# Side-chain edits in a minibinder against a MarR family transcriptional regulator

The target is a MarR family transcriptional regulator from Planctomycetota.

Target sequence: MTPKDQLPMALRAAYLGLHRRSEACFAQHGVTADQLVLLATLSHGEALTQRELAQRMPSDPNTVRAMLVLLEEQGLVEREAHPTDARARMVALSPAGKRMFRKLHRAGEPIRVRMLEALGPRNTALLVKLLGRVAESLAPAAVAESLKSAPRTSTKRSKSNSSP

Starting binder sequence: SELVRRLANALKAALSVYDDAEGEDAEKLREYLREMLEIAERAEGGDEEAAEEAMRRAREVFERARREVGGNEDFESTFRGLARFFQ

Modelled complex:
Amino acid sequence: MTPKDQLPMALRAAYLGLHRRSEACFAQHGVTADQLVLLATLSHGEALTQRELAQRMPSDPNTVRAMLVLLEEQGLVEREAHPTDARARMVALSPAGKRMFRKLHRAGEPIRVRMLEALGPRNTALLVKLLGRVAESLAPAAVAESLKSAPRTSTKRSKSNSSP
Amino acid sequence: SELVRRLANALKAALSVYDDAEGEDAEKLREYLREMLEIAERAEGGDEEAAEEAMRRAREVFERARREVGGNEDFESTFRGLARFFQ
């Protein structure tokens, strides 16, 4: 079997391992791994529309909408009216959401360390770049644009919309 | 019951947010949050009647917490979120 044929299964195995550990880690804090990705996407400090949020995670709009309901109940996000478009809603981390993201990021450190130890620093840096190329190649233009704006951290290791 | 599970998750999140917060208000908030969480967790896996009772009891604790520490601006987003469970 060639590397071209092996790549999808290798990505699946790595993602499922990361996802399982992330779920176990973050459930103690009352959030899912996908909810962490949403909080991380908002952690840059700017309010986003639901459309922008879905593009940048990435995730489909219905999944984002459902997560936002749960995160509002948890007090971690706030919705605001868009300053120029009454039909759009801006989403931002609440003060509690900012504190929670910091704690979740810290809680995920052992998972990131484990992956770093398995790869070593040089291979980790290389793998991040290569995965970025694959993601950009396979994504719609709006999602590809979002991926260029920030390097992915190990706390964003779980991507809910890439499930098999 | 899904509602009780969502409440339990929200309470875990709030406890995580304030686990290292200092001061008497934060200590009181954590005590109220733990009391509500215990109520919610005991009702998980129960029938609708158990869930309704848990929500009534949790509401009573929530209202006490809001009266005692609800004026603290540091907790505003947490109280706003939890209020969604109790109308």
């Amino acid at each position: 079997m060639t590397p071209k044929d092996q790549l999808p299964m290798a990505l699946r195995a790595a993602y499922l391992g990361l996802h399982r550990r992330s779920e176990a880690c973050f459930a103690q804090h009352g959030v899912t791994a996908d909810q962490l990705v949403l909080l991380a996407t908002l952690s840059h400090g700017e309010a986003l529309t639901q459309r922008e949020l879905a593009q940048r995670m990435p995730s489909d709009p219905n999944t984002v909408r459902a997560m936002l309901v749960l995160l509002e109940e948890q007090g971690l996000v706030e919705r605001e009216a868009h300053p120029t478009d009454a039909r759009a809603r801006m989403v931002a981390l609440s003060p509690a959401g900012k504190r929670m993201f910091r704690k979740l990021h810290r809680a995920g450190e052992p998972i990131r360390v484990r992956m770093l130890e398995a790869l070593g620093p040089r291979n980790t840096a290389l793998l991040v770049k290569l995965l970025g190329r694959v993601a950009e190649s396979l994504a719609p233009a709006a999602v590809a644009e979002s991926l260029k704006s920030a390097p992915r951290t190990s706390t964003k290791r779980s991507k809910s919309n890439s499930s098999p | 019951s899904e509602l009780v599970r969502r409440l339990a998750n929200a309470l875990k999140a709030a406890l995580s947010v304030y686990d290292d917060a200092e001061g008497e208000d934060a200590e009181k908030l954590r005590e109220y949050l733990r009391e509500m969480l215990e109520i919610a967790e005991r009702a998980e896996g129960g029938d609708e009647e158990a869930a309704e009772e848990a929500m009534r009891r949790a509401r009573e604790v929530f209202e006490r917490a809001r009266r005692e520490v609800g004026g603290n601006e540091d907790f505003e987003s947490t109280f706003r979120g939890l209020a969604r469970f109790f109308q």

All structures and effects on binding described here are computed, and none was measured experimentally.

## S16L

This variant carries S16L in the binder's first helix and is predicted to bind about as tightly as the starting design. Ser16 hydrogen-bonds to target His29 and rests against Met100. Leucine gives up that bond but extends to target Lys103 and Leu104. Nearby, binder Lys12 gains contact with target His29, while binder Ala13 loses target Gln74. These gains and losses may cancel, and the starting design remains the running best.

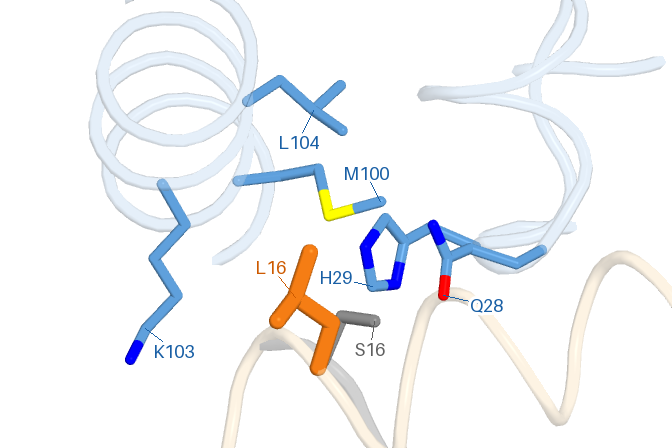
S16L beside target His29, Met100, Lys103 and Leu104, with the old side chain gray, the new one orange and target residues blue. Throughout, dashed lines are the polar contacts of just the one model drawn; the text goes by what most predictions agree on, which may be fewer bonds.

## V17I

With V17I, also in helix 1, the modelled interaction gets weaker. Isoleucine keeps valine's contacts with target Ala96, Arg99 and Met100, including a backbone hydrogen bond to Arg99. However, binder Ala13 separates from target Gln74, and binder Ser16 from target Met100. The extra methyl group may nudge the helix out of position, so that its neighbours fit less closely. Val17 is retained.

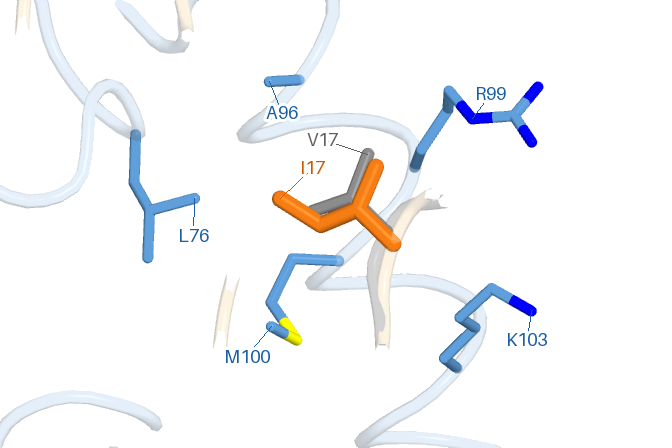
V17I with target Ala96, Arg99 and Met100.

## S77D

The S77D variant, edited in helix 4, is predicted to bind more tightly. Ser77 only grazes the target, whereas aspartate lies against target Ser94 and Ala96 and hydrogen-bonds to the Ala96 backbone. A short carboxylate is well suited to accepting a bond from an exposed backbone NH. That benefit apparently outweighs the like charge of nearby target Glu78. This variant becomes the running best.

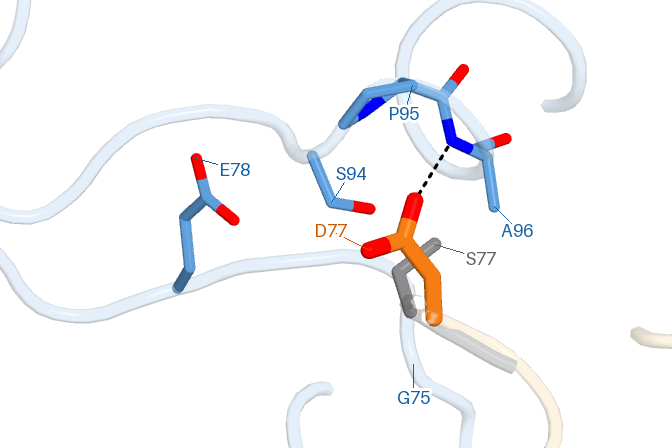
S77D with target Glu78, Ser94, Pro95 and Ala96.

## A13L and V17Y

Combining A13L and V17Y in helix 1 makes the modelled interaction much weaker, and the binder can no longer be placed reliably. In the running best, Ala13 touches target Gln74 and forms a backbone-to-backbone hydrogen bond with target His29, which requires close approach. Val17 fits against target Ala96, Arg99 and Met100. Either larger side chain could crowd this face, but their effects cannot be separated. Neither edit is kept.

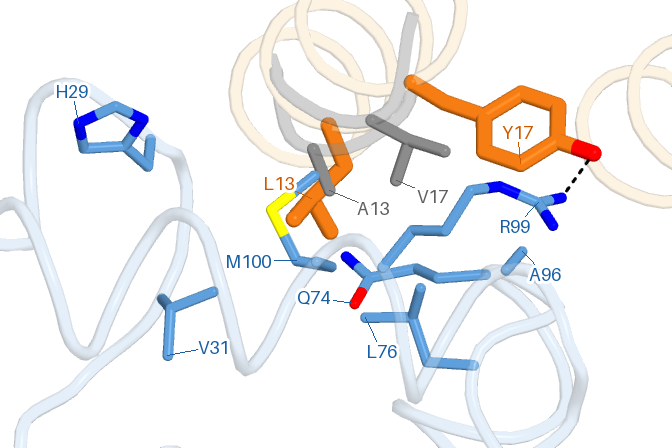
A13L and V17Y with target His29, Gln74, Ala96, Arg99 and Met100.

## V17A

The V17A variant is predicted to bind far more weakly than the running best. No dependable arrangement of the complex emerges, so alanine's contacts are unknown. Trimming valine to a methyl group probably removes much of the nonpolar surface that meets target Ala96, Met100 and the aliphatic part of Arg99. Together with V17I, this suggests that the site needs filling and is sensitive to shape. Valine stays.

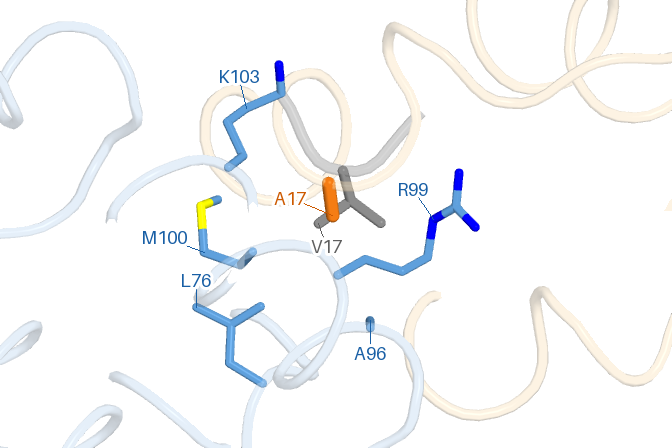
V17A with target Ala96, Arg99 and Met100.

## G81D

With G81D in helix 4, the modelled interaction gets much weaker. Gly81 lies at the margin of contact with target Glu72, Glu73 and Gly75, and aspartate only skims Glu73, Gln74 and Gly75. Across the interface, binder Ala10 and Ala13 lose target Gln74, and binder Val17 loses its packing against target Arg99. Added bulk and negative charge beside an acidic patch plausibly displace the binder. The edit is discarded.

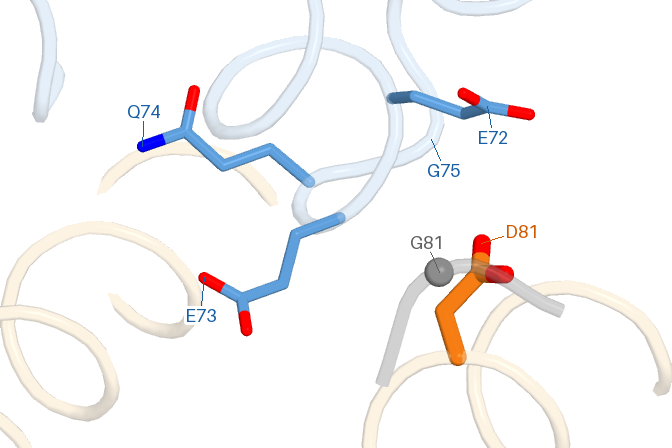
G81D with target Glu72, Glu73, Gln74 and Gly75.

## K12N

The K12N variant, edited in helix 1, is predicted to bind much more weakly. In the running best, Lys12 lies along the target loop formed by Gln28, His29 and Gly30. Asparagine hardly reaches this loop, and binder Asn9 also loses contact with target Gly30. Lysine's long aliphatic stem seems to supply coverage that a short amide cannot, and asparagine is also less favorable in a helix. Lys12 is retained.

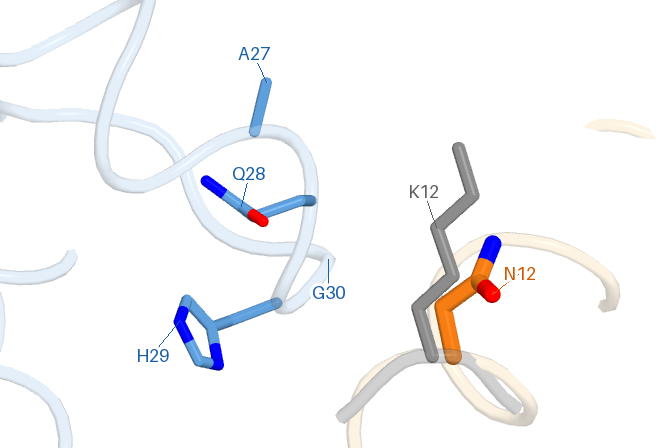
K12N with target Gln28, His29 and Gly30.

## R84A

R84A, in helix 4, greatly weakens the modelled interaction and leaves the binder's position uncertain. Arg84 rests against target Glu72 and Glu73 and forms a salt bridge with Glu72. Alanine has neither the reach nor the charge to do this, so the edit probably removes an important anchor on the acidic patch. The running best is unchanged.

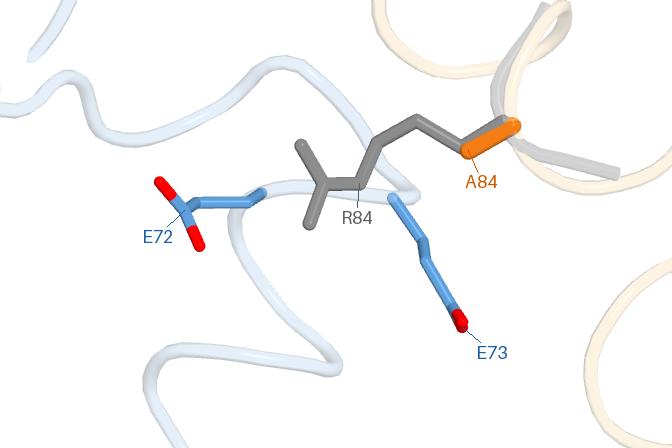
R84A, laid onto the earlier design's pose, with target Glu72 and Glu73.

## K12E and R84K

The variant pairing K12E with R84K is predicted to bind far more weakly, with no trustworthy model of the complex. K12E reverses the charge of a side chain that covers target Gln28, His29 and Gly30. R84K preserves the positive charge facing target Glu72 but loses arginine's broad, hydrogen-bonding guanidinium group. Either could be responsible, so this variant does not establish whether lysine alone could replace Arg84. Both edits are dropped.

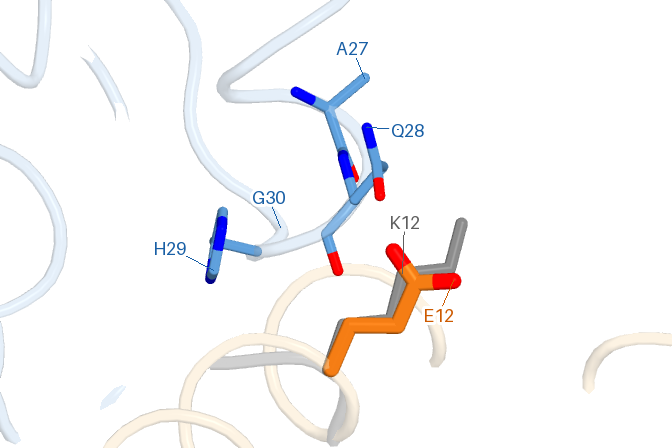
K12E, laid onto the earlier design's pose, with target Gln28, His29 and Gly30.

## Y18F and R80W

With Y18F in helix 1 and R80W in helix 4, the modelled interaction becomes much weaker. Tyr18 is peripheral to target Ala96 and Arg99, and phenylalanine remains peripheral to Arg99. Arg80, salt-bridged to target Glu78 in the starting design, only brushes it in the running best, and tryptophan finds no consistent partner.

The clearer losses involve target Arg99, which gives up its hydrogen bond to the backbone of binder Val17 and its salt bridge with binder Asp20. The damage may therefore be indirect, although it cannot be assigned to either edit. Neither is kept.

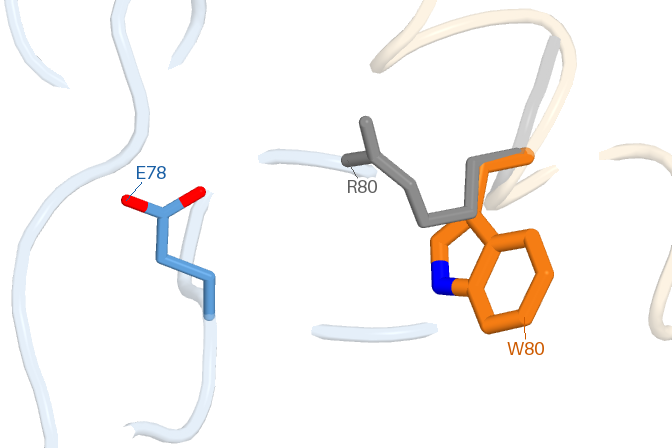
R80W with target Glu78.

## S16H

The S16H variant is predicted to bind much more weakly, and its placement on the target is unresolved. Ser16 hydrogen-bonds to target His29 and touches Met100. Size alone is an unlikely explanation, since leucine is tolerated here. The polar imidazole may be unable to reproduce serine's bond while also suiting the nonpolar surface around Met100 poorly. The edit is not carried forward.

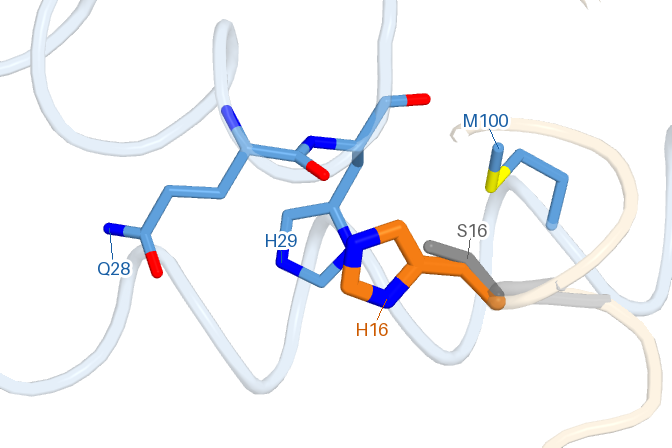
S16H, laid onto the earlier design's pose, with target Gln28, His29 and Met100.

## S16F

With S16F, the modelled interaction gets stronger. Phenylalanine sacrifices serine's hydrogen bond but spans target His29, Met100, Lys103 and Leu104. Leucine reaches the same residues without a predicted gain, so the identity of the partners does not explain the difference. A broad, flat ring may cover this surface better than leucine does, without the cost of burying histidine's polar atoms. The new running best carries S16F and S77D.

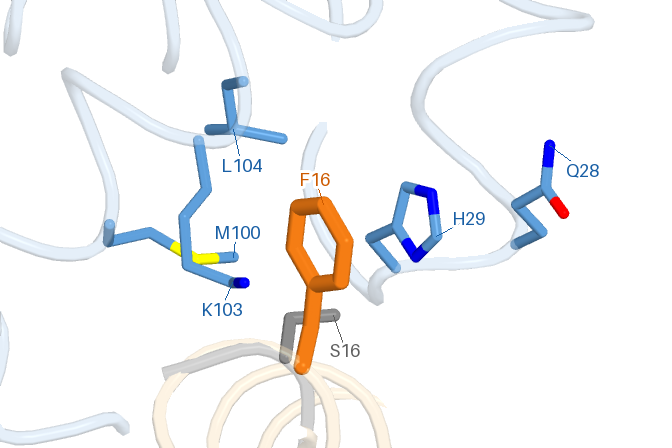
S16F with target His29, Met100, Lys103 and Leu104.

## A10N

The A10N variant, edited in helix 1, is predicted to bind far more weakly. Like alanine, asparagine touches target Gln74, and it adds a hydrogen bond to the backbone of target Glu73. Meanwhile, binder Asp77 loses contact with target Ser94. These changes do not readily account for so large a decline. Burying a larger polar group, or lowering helix stability, may cost more than the new bond returns. Ala10 stays.

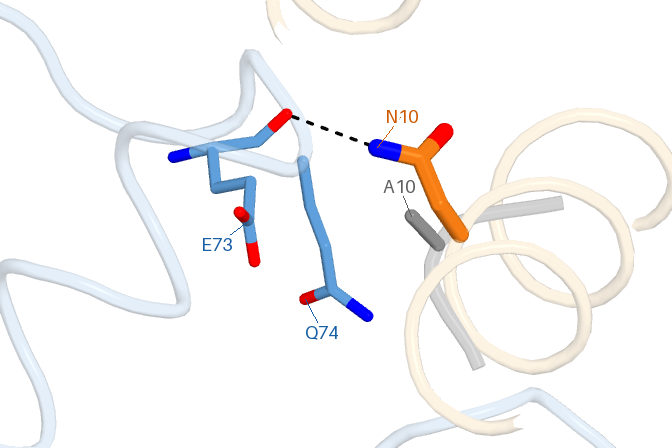
A10N with target Glu73 and Gln74.

## D77E

D77E weakens the modelled interaction. Glutamate touches target Pro95 and Ala96 and no longer sits close to the like charge of Glu78, but it loses the Ser94 contact and the hydrogen bond to the Ala96 backbone. Because serine also lacks that bond, the advantage of aspartate probably lies in placing an acceptor at a suitable distance. Asp77 is retained.

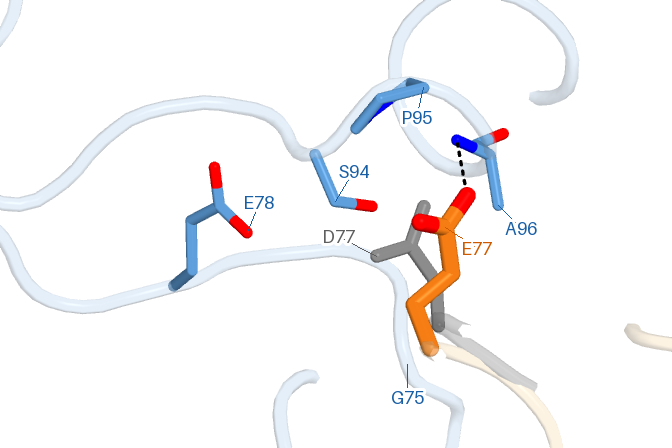
D77E with target Glu78, Ser94, Pro95 and Ala96.

## R6T

The R6T variant, edited near the start of helix 1, is predicted to bind more weakly. Arg6 lies against target Leu70 and forms a salt bridge with target Glu73. Threonine, short and uncharged, scarcely reaches either. A new hydrogen bond between the backbone of binder Phe16 and target Lys103 apparently fails to compensate, and the running best keeps Arg6.

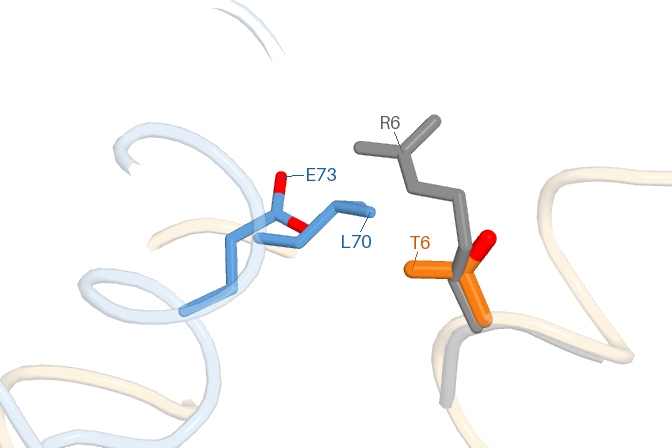
R6T with target Leu70 and Glu73.

## V17L and A21D

With V17L and A21D together, the binder is predicted to bind more tightly. Leucine keeps contact with target Arg99 and Met100 but gives up valine's Ala96 contact and backbone hydrogen bond to Arg99. In the loop after helix 1, Ala21 is only marginally near target Arg99, whereas aspartate forms a salt bridge with it.

The added charge pairing is a plausible benefit, and leucine, which branches farther from the backbone, may fit where isoleucine does not. Neither edit is tested alone, so the gain belongs to the pair. Both enter the running best.

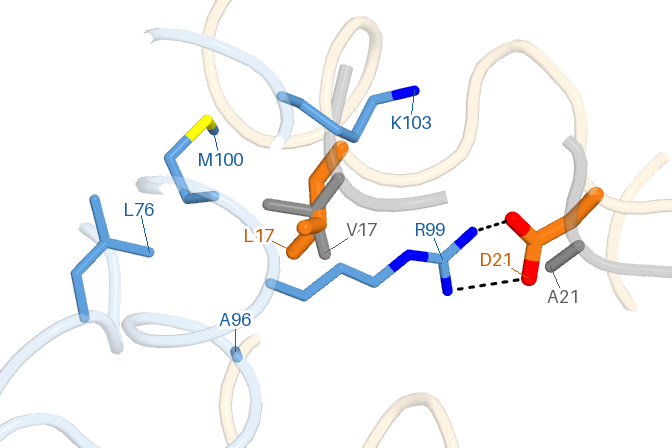
V17L and A21D with target Ala96, Arg99, Met100 and Lys103.

## K12Y and R84E

Combining K12Y and R84E makes the modelled interaction far weaker. In the running best, Lys12 contacts target His29, and tyrosine preserves this contact. Glutamate at binder position 84 loses the salt bridge with target Glu72 and makes only glancing contact with Glu73. Charge repulsion is a likely contributor, consistent with the decline for R84A, although an effect of tyrosine cannot be excluded. Neither edit is kept.

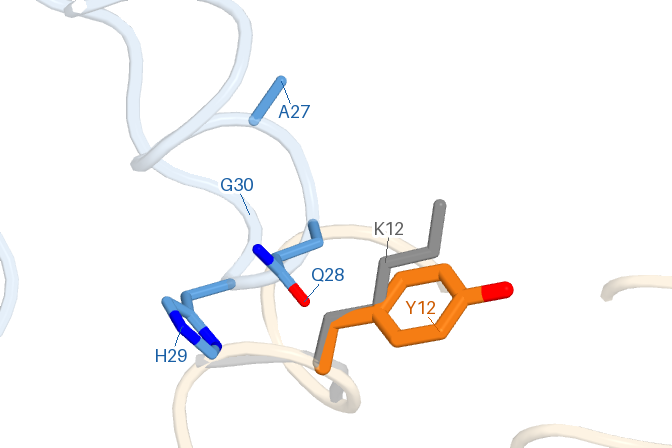
K12Y with target Gln28, His29 and Gly30.

## Final design

The best design overall carries S16F, V17L, A21D and S77D. It is predicted to bind far more tightly than the starting design, and its interface is modelled with confidence.

Final binder sequence: SELVRRLANALKAALFLYDDDEGEDAEKLREYLREMLEIAERAEGGDEEAAEEAMRRAREVFERARREVGGNEDFEDTFRGLARFFQ

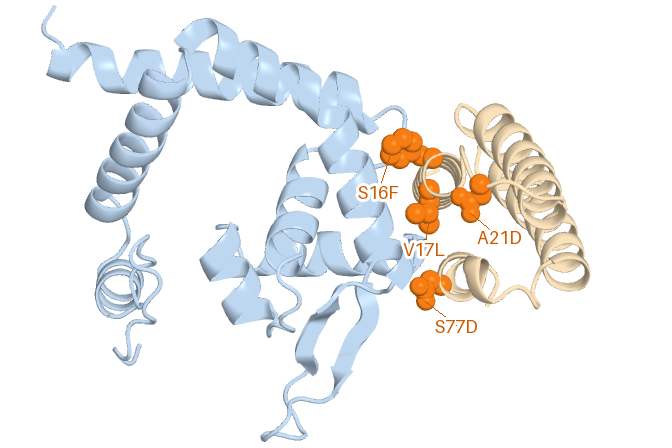
The final complex, with the target pale blue, the binder pale orange and side chains that differ from the start shown as orange spheres.

## What the predictions favor

The predictions favor a nonpolar centre on binder helix 1. Phenylalanine at position 16 covers target His29, Met100, Lys103 and Leu104, where leucine offers no gain over serine and histidine is strongly disfavored. Position 17, against target Arg99 and Met100, suits valine or, when accompanied by Asp21, leucine. Isoleucine and especially alanine fare worse. Long binder Lys12 is preferred over asparagine along the target's His29 loop.

Complementary charges flank this centre. Binder Asp19, Asp20 and Asp21 pair with the basic patch at target Arg99 and Lys103, while binder Arg6 and Arg84 pair with target Glu73 and Glu72, respectively. Shortening and neutralizing either arginine weakens predicted binding. Binder position 77 favors aspartate, which bonds to the target Ala96 backbone where serine and glutamate do not.

Where the chains approach closely, near target Glu73, Gln74 and His29, the models favor keeping binder Ala10 and Gly81 small, and probably Ala13 too, although it is edited only in combination. Acidic side chains facing target Glu72 and Glu73 are best avoided, as are edits that loosen the contacts with target Arg99 and offer nothing in return.